# Side-chain replacements in a helical minibinder against a NUDIX domain protein

The site posed a mixed chemical problem: a binder had to accommodate closely spaced acidic and basic groups while also covering small, largely nonpolar residues, many of them in loops. The target was a NUDIX domain-containing protein from Candidatus Saccharibacteria, possibly a single domain of it, and the binder was a 77-residue minibinder. All structures and outcomes came from computational prediction, and no binding was measured.

Target sequence: MTTRKNFRAAVYMLIKQGDKYLVIRRHNTGYRDGQYTVPAGHVDDGESARAAAVRELAEEVGLRAIEADAELVHAMQRHEGEFDYIDFYFNIATWQGKPCICEPDKMDNLRFMTLKELETVGIPGVISALHAISIGERFSSLGV

Starting binder: NDLEEEERRLMRRFRRNSESLARVQELRARVASSEDGGSEEGQRRQAQLGQAIQVYSEIISSLTRRLKAVQRRMARQ

Predicted complex (target, then binder):
């Protein structure tokens, strides 16, 4: 008997100013509340990962980008709780708009932070991925 | 078929974003009527929520145009 493993696809968007990342603090979600993450979301049915990155960036923080500007820089295979994920990390170097908290019932703070600042306040999986990215790794695993 | 699936996806996104717009509008109204609504922080919060309202309005406008285009194609089947 053989069944294929199911993964959820998620996208994580790196918006940088110098050595700082745009981050938002989770609020009232029931998962990692009070911790900071980069903008992120699930890939919808019938949607490419790049399309999801652009869509989620607009929906969460109000920034407009195009798919051609979303560069894949890292993928993380992650097992957490009951779920397996492939997390796609996109660097987005060009965008339009001013960052906003567009989902205020789920996020309550938006700022730019260095990786060092994030180490004590960020979601551990995101921090691990950012460290891997900083040393040029294109793939990592967590909880696998 | 592919067009019917695309219409369903666009309709779900339209509904989701319309609900998000309604929630942000409600939150701005609550902040405006709160004890701290007239403060600098309350006014700043209301302006940020106004930004979010504009974002969702633009997303909904784009989804509406795309949905109409798909519906026109379906009508030509």
């Amino acid at each position: 008997m053989t069944t294929r493993k199911n993964f959820r696809a998620a996208v994580y968007m790196l918006i940088k100013q110098g050595d700082k990342y745009l981050v938002i603090r989770r609020h009232n979600t029931g998962y990692r509340d009070g911790q900071y993450t980069v903008p992120a979301g699930h890939v919808d049915d019938g949607e490419s990962a790049r399309a999801a990155a652009v869509r989620e960036l607009a929906e969460e923080v109000g920034l407009r980008a195009i798919e051609a500007d979303a560069e894949l820089v890292h993928a993380m295979q992650r097992h957490e709780g009951e779920f397996d994920y492939i997390d796609f990390y996109f660097n987005i170097a060009t965008w339009q708009g001013k960052p906003c908290i567009c989902e205020p019932d789920k996020m309550d703070n938006l700022r730019f932070m260095t990786l060092k600042e994030l180490e004590t306040v960020g979601i551990p999986g995101v921090i691990s991925a950012l460290h891997a990215i900083s040393i040029g790794e294109r793939f990592s695993s967590l909880g696998v | 078929n592919d067009l019917e699936e695309e219409e369903r996806r666009l309709m779900r996104r339209f509904r989701r974003n319309s609900e998000s717009l309604a929630r942000v509008q409600e939150l701005r109204a609550r902040v405006a009527s709160s004890e701290d609504g007239g403060s600098e922080e309350g006014q700043r919060r209301q302006a940020q929520l106004g930004q979010a309202i504009q974002v969702y309005s633009e997303i909904i406008s784009s989804l509406t145009r795309r949905l109409k285009a798909v519906q026109r194609r379906m009508a030509r089947q």

In the starting model, binder helix 1 ran past target D44, G46, R55 and E59 to P104 and D105. Helix 2 lay against target A58, E59, G62, R64 and the loop from K98 to P104. Each mutant was made from, and compared with, the best design so far.

## 1. R13K and Y56F

The R13K and Y56F replacements together reduced predicted affinity. Binder R13 had rested against target R55 despite their like charges, while binder Y56 had packed on target C102 and hydrogen-bonded to the backbone of E59 and C102. The mutant could not be placed reliably. Phenylalanine lacks tyrosine's hydroxyl, a plausible cause, but the two effects were not separable.

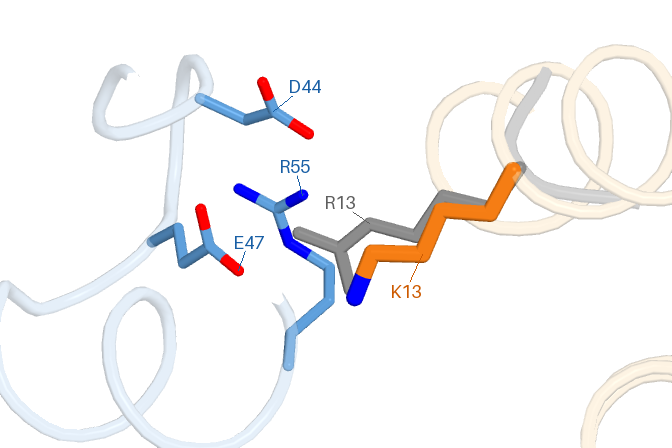
R13K near target D44, E47 and R55, with the mutant overlaid on the earlier pose; in close-ups, old side chains are gray, new ones orange and target residues blue. Throughout, dashed lines are the polar contacts of just the one model drawn; the text goes by what most predictions agree on, which may be fewer bonds.

## 2. I59L

Binding was modelled for I59L, which helped. Both side chains packed from binder helix 2 against target A58 and E59, so the contacts alone did not explain the gain. Leucine branches farther from the backbone and favors helices, which may have improved the fit. I59L was carried forward.

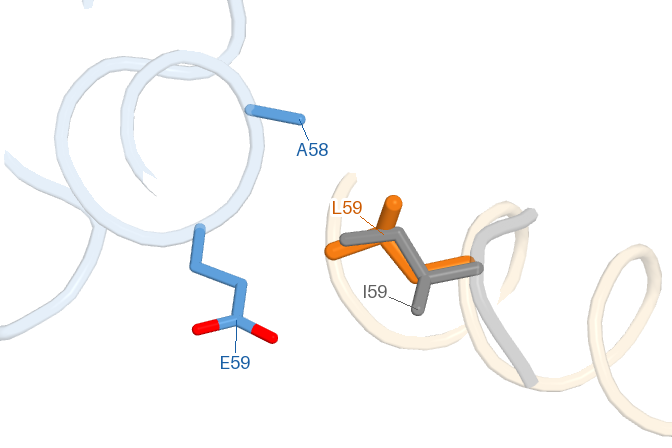
I59L beside target A58 and E59.

## 3. R13W

The predicted outcome of R13W was a less stable complex. In the best design so far, binder R13 formed salt bridges with target D44 and E47. The mutant adopted a different pose, with tryptophan hydrogen-bonded to target S128 and packed against A132, I135, E137 and S140. Losing the positive charge probably weakened the original arrangement.

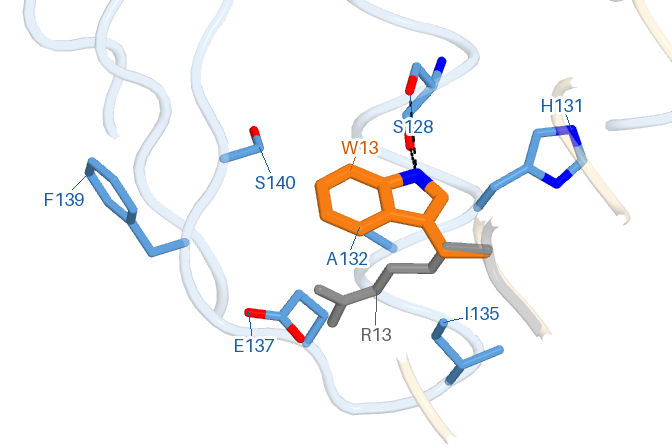
R13W with target S128, H131, A132, I135, E137, F139 and S140, the old binder overlaid on the new pose.

## 4. Y56I

Relative to the best design so far, Y56I lowered computed affinity. Isoleucine only grazed target C102 and could not replace tyrosine's hydrogen bonds to the target backbone. Binder R9 also lost its packing on target G46, and binder V55 on target G62, although binder R23 gained packing against target D105.

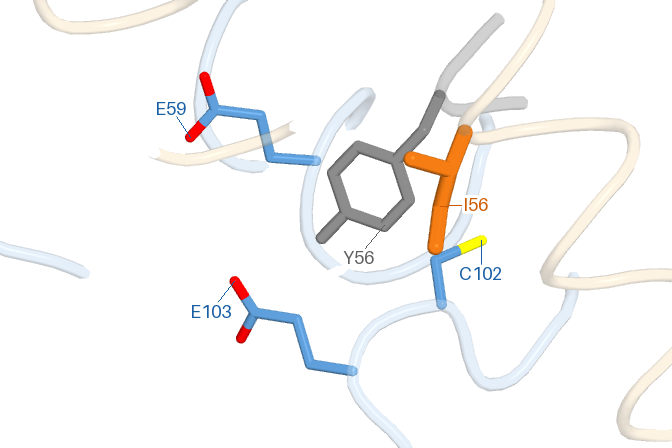
Y56I near target E59, C102 and E103.

## 5. Q51E

Q51E was expected to lower affinity sharply. Binder Q51, on helix 2, had lain against target C100 and, in the starting model, hydrogen-bonded to the K98 backbone. No dependable pose emerged with glutamate. Its shape is similar, so the likely problem was a charged group, unable to donate a hydrogen bond, beside this loop.

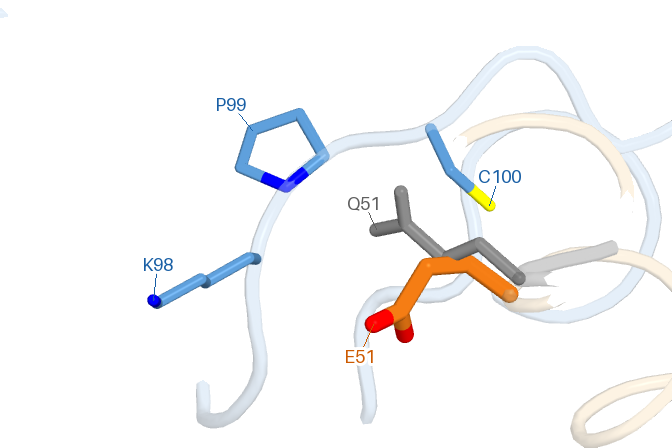
Q51E near target K98, P99 and C100.

## 6. V55T

The V55T mutant probably bound much worse, according to the prediction. Binder V55 had covered target G62 and C102, whereas the mutant's placement was uncertain. Threonine swaps a methyl for a hydroxyl at nearly constant size, suggesting that this patch disfavored a polar group.

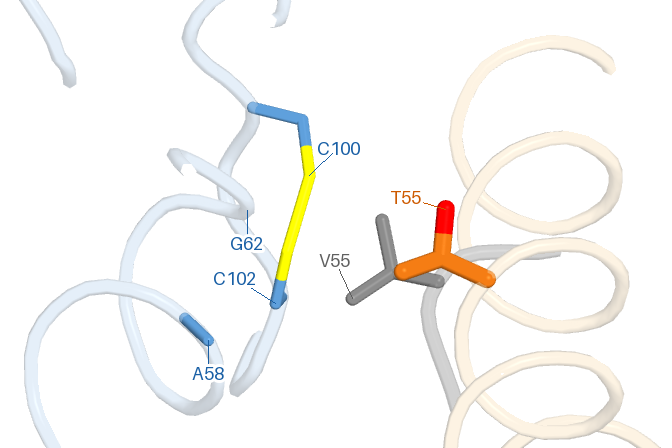
V55T near target A58, G62, C100 and C102, with the mutant overlaid on the earlier pose.

## 7. N17I

The N17I replacement reduced modelled affinity. Binder N17, on helix 1, had hydrogen-bonded to target E59, which an isoleucine side chain cannot do. The binder shifted to another pose, where isoleucine contacted target H131. The lost bond may have helped hold the original orientation.

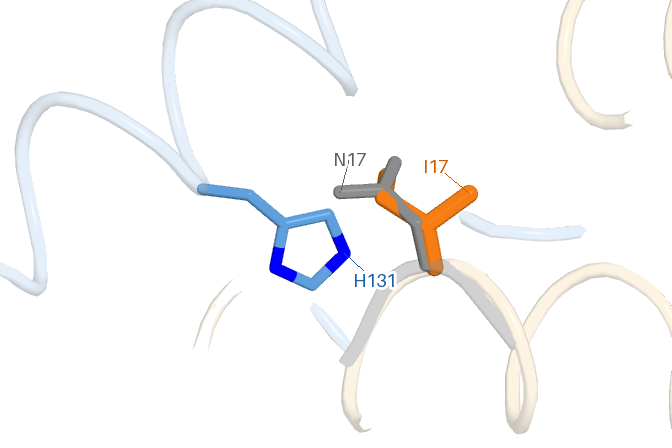
N17I with target H131, the old binder overlaid on the new pose.

## 8. R16M and Y56L

Binding was computed for R16M with Y56L, which together hurt it severely. Methionine removed binder R16's salt bridge with target D44, along with its potentially repulsive approach to target R55. Leucine removed the group through which binder Y56 bonded to the target backbone. The pose was unresolved, and neither replacement could be blamed individually.

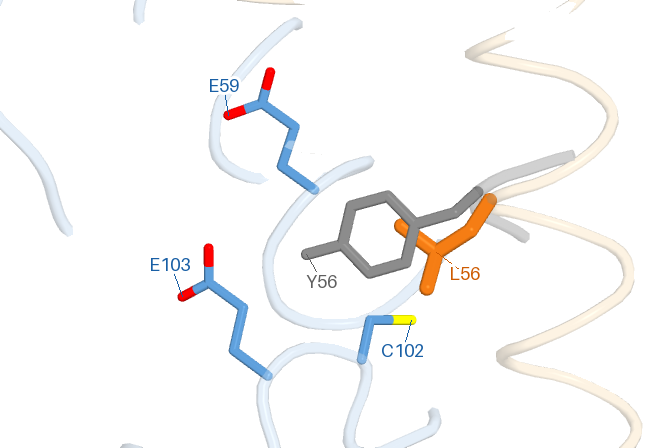
Y56L near target E59, C102 and E103.

## 9. N17S

The computed outcome of N17S was a destabilized complex. Serine made no persistent target contact, and binder R9 no longer packed on target G46. Although polar, serine was probably too short to reach target E59. Together with N17I, this suggested that the position needed both reach and hydrogen-bonding ability.

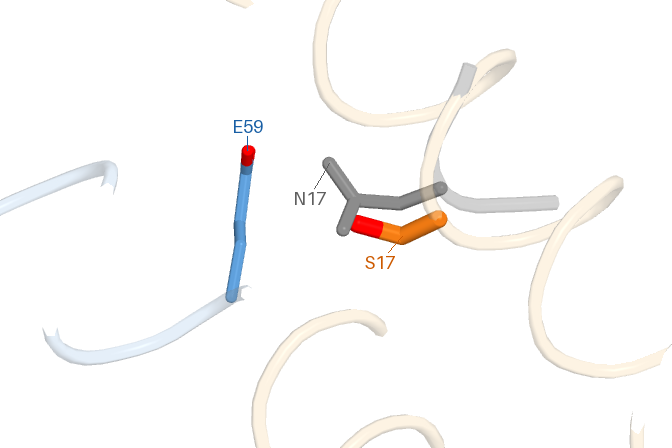
N17S near target E59.

## 10. Y56M

With the best design so far as the baseline, Y56M greatly lowered predicted affinity. The contacts of binder Y56 with target E59 and C102 gave way to an indeterminate pose. Like the other replacements here, flexible methionine lacked a hydroxyl on a rigid ring, a combination that apparently suited the target backbone.

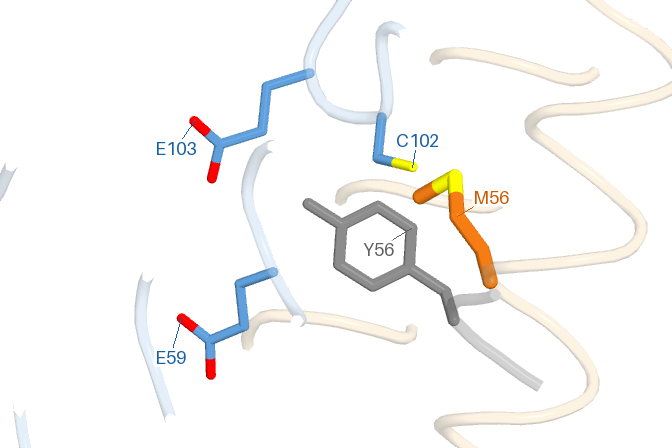
Y56M near target E59, C102 and E103.

## 11. E58D

E58D was expected to leave affinity essentially intact. Binder E58 had formed a salt bridge with target R64 in the starting model but only brushed it in the best design so far. The shorter aspartate made no lasting contact, suggesting that this pairing contributed little. E58 was retained.

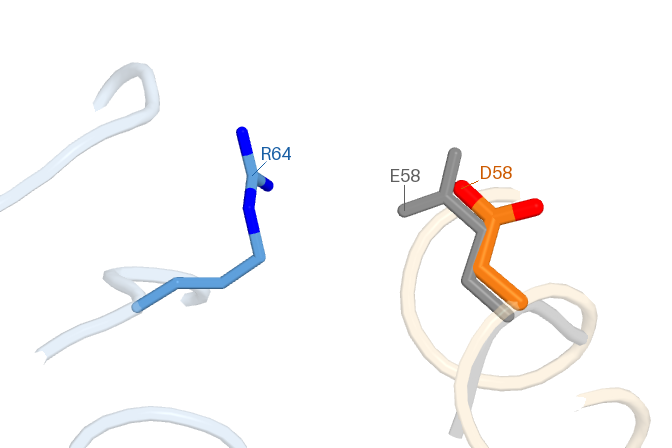
E58D near target R64.

## 12. L59T

The L59T mutant was predicted to bind far worse. Binder L59 had packed against target A58 and E59, but threonine yielded no trustworthy pose. Being smaller and more polar than leucine or isoleucine, it probably covered this part of the target helix poorly.

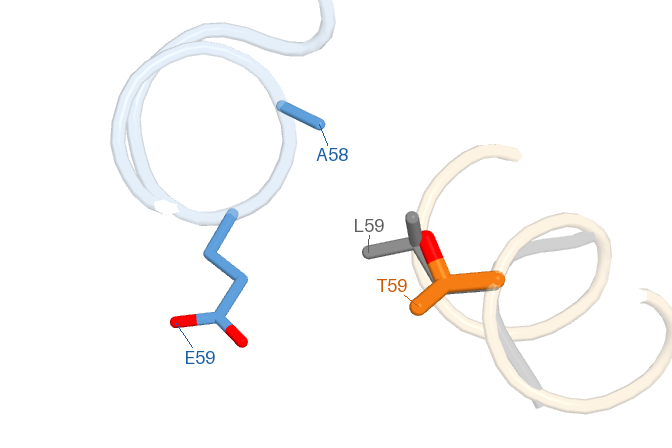
L59T near target A58 and E59, with the mutant overlaid on the earlier pose.

## 13. L27N

The L27N replacement strongly reduced predicted affinity. Binder L27, on helix 1, had rested on target P104, and the mutant could not be positioned with confidence. A proline ring presents a hydrocarbon face, which presumably offered nothing to a polar amide.

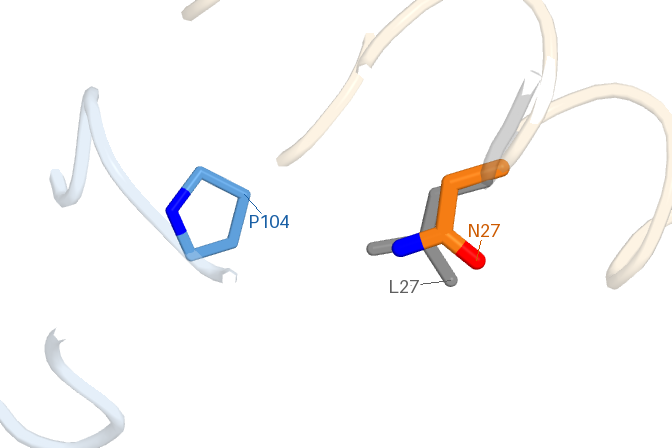
L27N near target P104, with the mutant overlaid on the earlier pose.

## 14. V24A

Binding was modelled for V24A, which hurt it. Binder V24 had also packed on target P104, while alanine made no consistent contact. Nonpolar character alone seemed insufficient without the bulk to reach the ring.

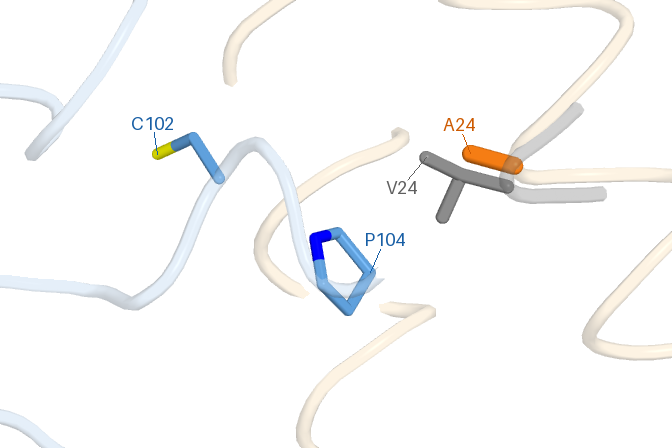
V24A near target C102 and P104.

## 15. R12Y and V55L

The predicted outcome of R12Y with V55L was a much less stable complex. Binder R12 had held no regular target contact, whereas binder V55 had sat against target G62 and C102. No reliable pose was obtained. The larger leucine may have crowded this patch, but an effect of the tyrosine could not be excluded.

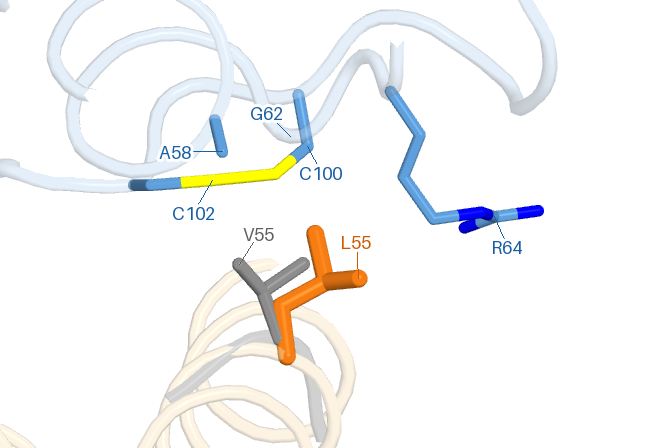
V55L near target A58, G62, R64, C100 and C102, with the mutant overlaid on the earlier pose.

## 16. L27M

Compared with the best design so far, L27M raised computed affinity. Methionine packed on target P104 as leucine had, while binder R13 lost its salt bridge with target E47. These contacts did not account for the gain, though a flexible nonpolar chain may have fitted the proline more closely. L27M was carried forward.

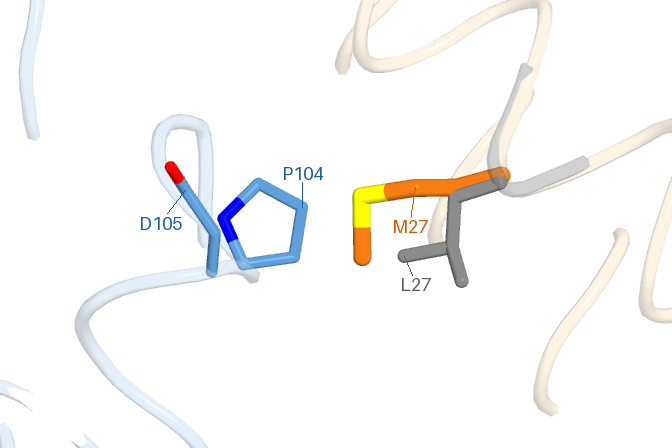
L27M beside target P104 and D105.

## 17. E5Q and R9Y

E5Q with R9Y was expected to raise affinity substantially. Binder position 5 had no stable target contact before or after. Binder R9 had only skimmed target D45 and G46, whereas tyrosine packed on G46 and E47 and hydrogen-bonded to E47. Binder R13 gained salt bridges with target D44 and E59, and binder R16 no longer lay close to target R55.

Glycine leaves its backbone exposed, which may have suited a flat aromatic ring. The contacts pointed toward R9Y, but neither replacement was tested alone. Both were carried forward.

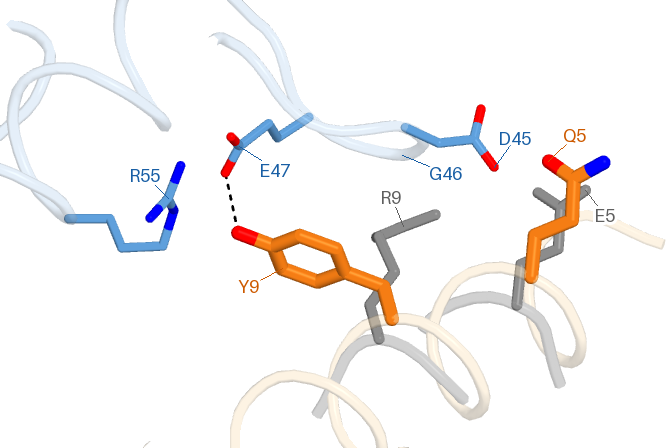
R9Y and E5Q, with target D45, G46, E47 and R55.

## Final design and target preferences

The best design overall combined E5Q, R9Y, L27M and I59L. It had a confidently modelled interface and was predicted to bind far better than the starting binder.

Final binder: NDLEQEERYLMRRFRRNSESLARVQEMRARVASSEDGGSEEGQRRQAQLGQAIQVYSELISSLTRRLKAVQRRMARQ

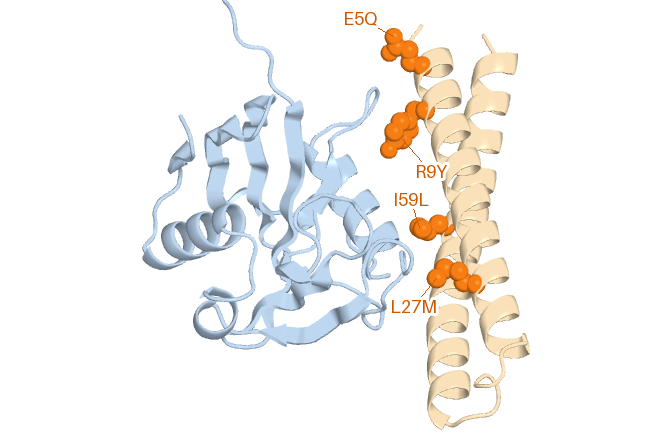
The final complex, with the target pale blue, the binder pale orange and side chains differing from the start as orange spheres.

On binder helix 1, the predictions favored arginine at position 13 to pair with target D44 and E59, and asparagine at 17 to reach target E59. Tyrosine at 9, introduced alongside glutamine at 5, covered target G46 and E47. Target P104 called for nonpolar side chains of sufficient size: valine at 24 and, better than leucine, methionine at 27. Binder R12, R16, R23 and L49 also contacted the target, but were never varied alone.

On helix 2, the predictions favored neutral glutamine at 51 against target C100, valine at 55 over target G62 and C102, tyrosine at 56 for bonds to the target backbone, and leucine at 59 on the target helix. Shortening the acid at 58 mattered little. They disfavored polar groups at 27, 55 and 59, negative charge at 51, shorter side chains at 17 and 24, nonpolar replacements at 13 and 17, and every replacement tried for Y56.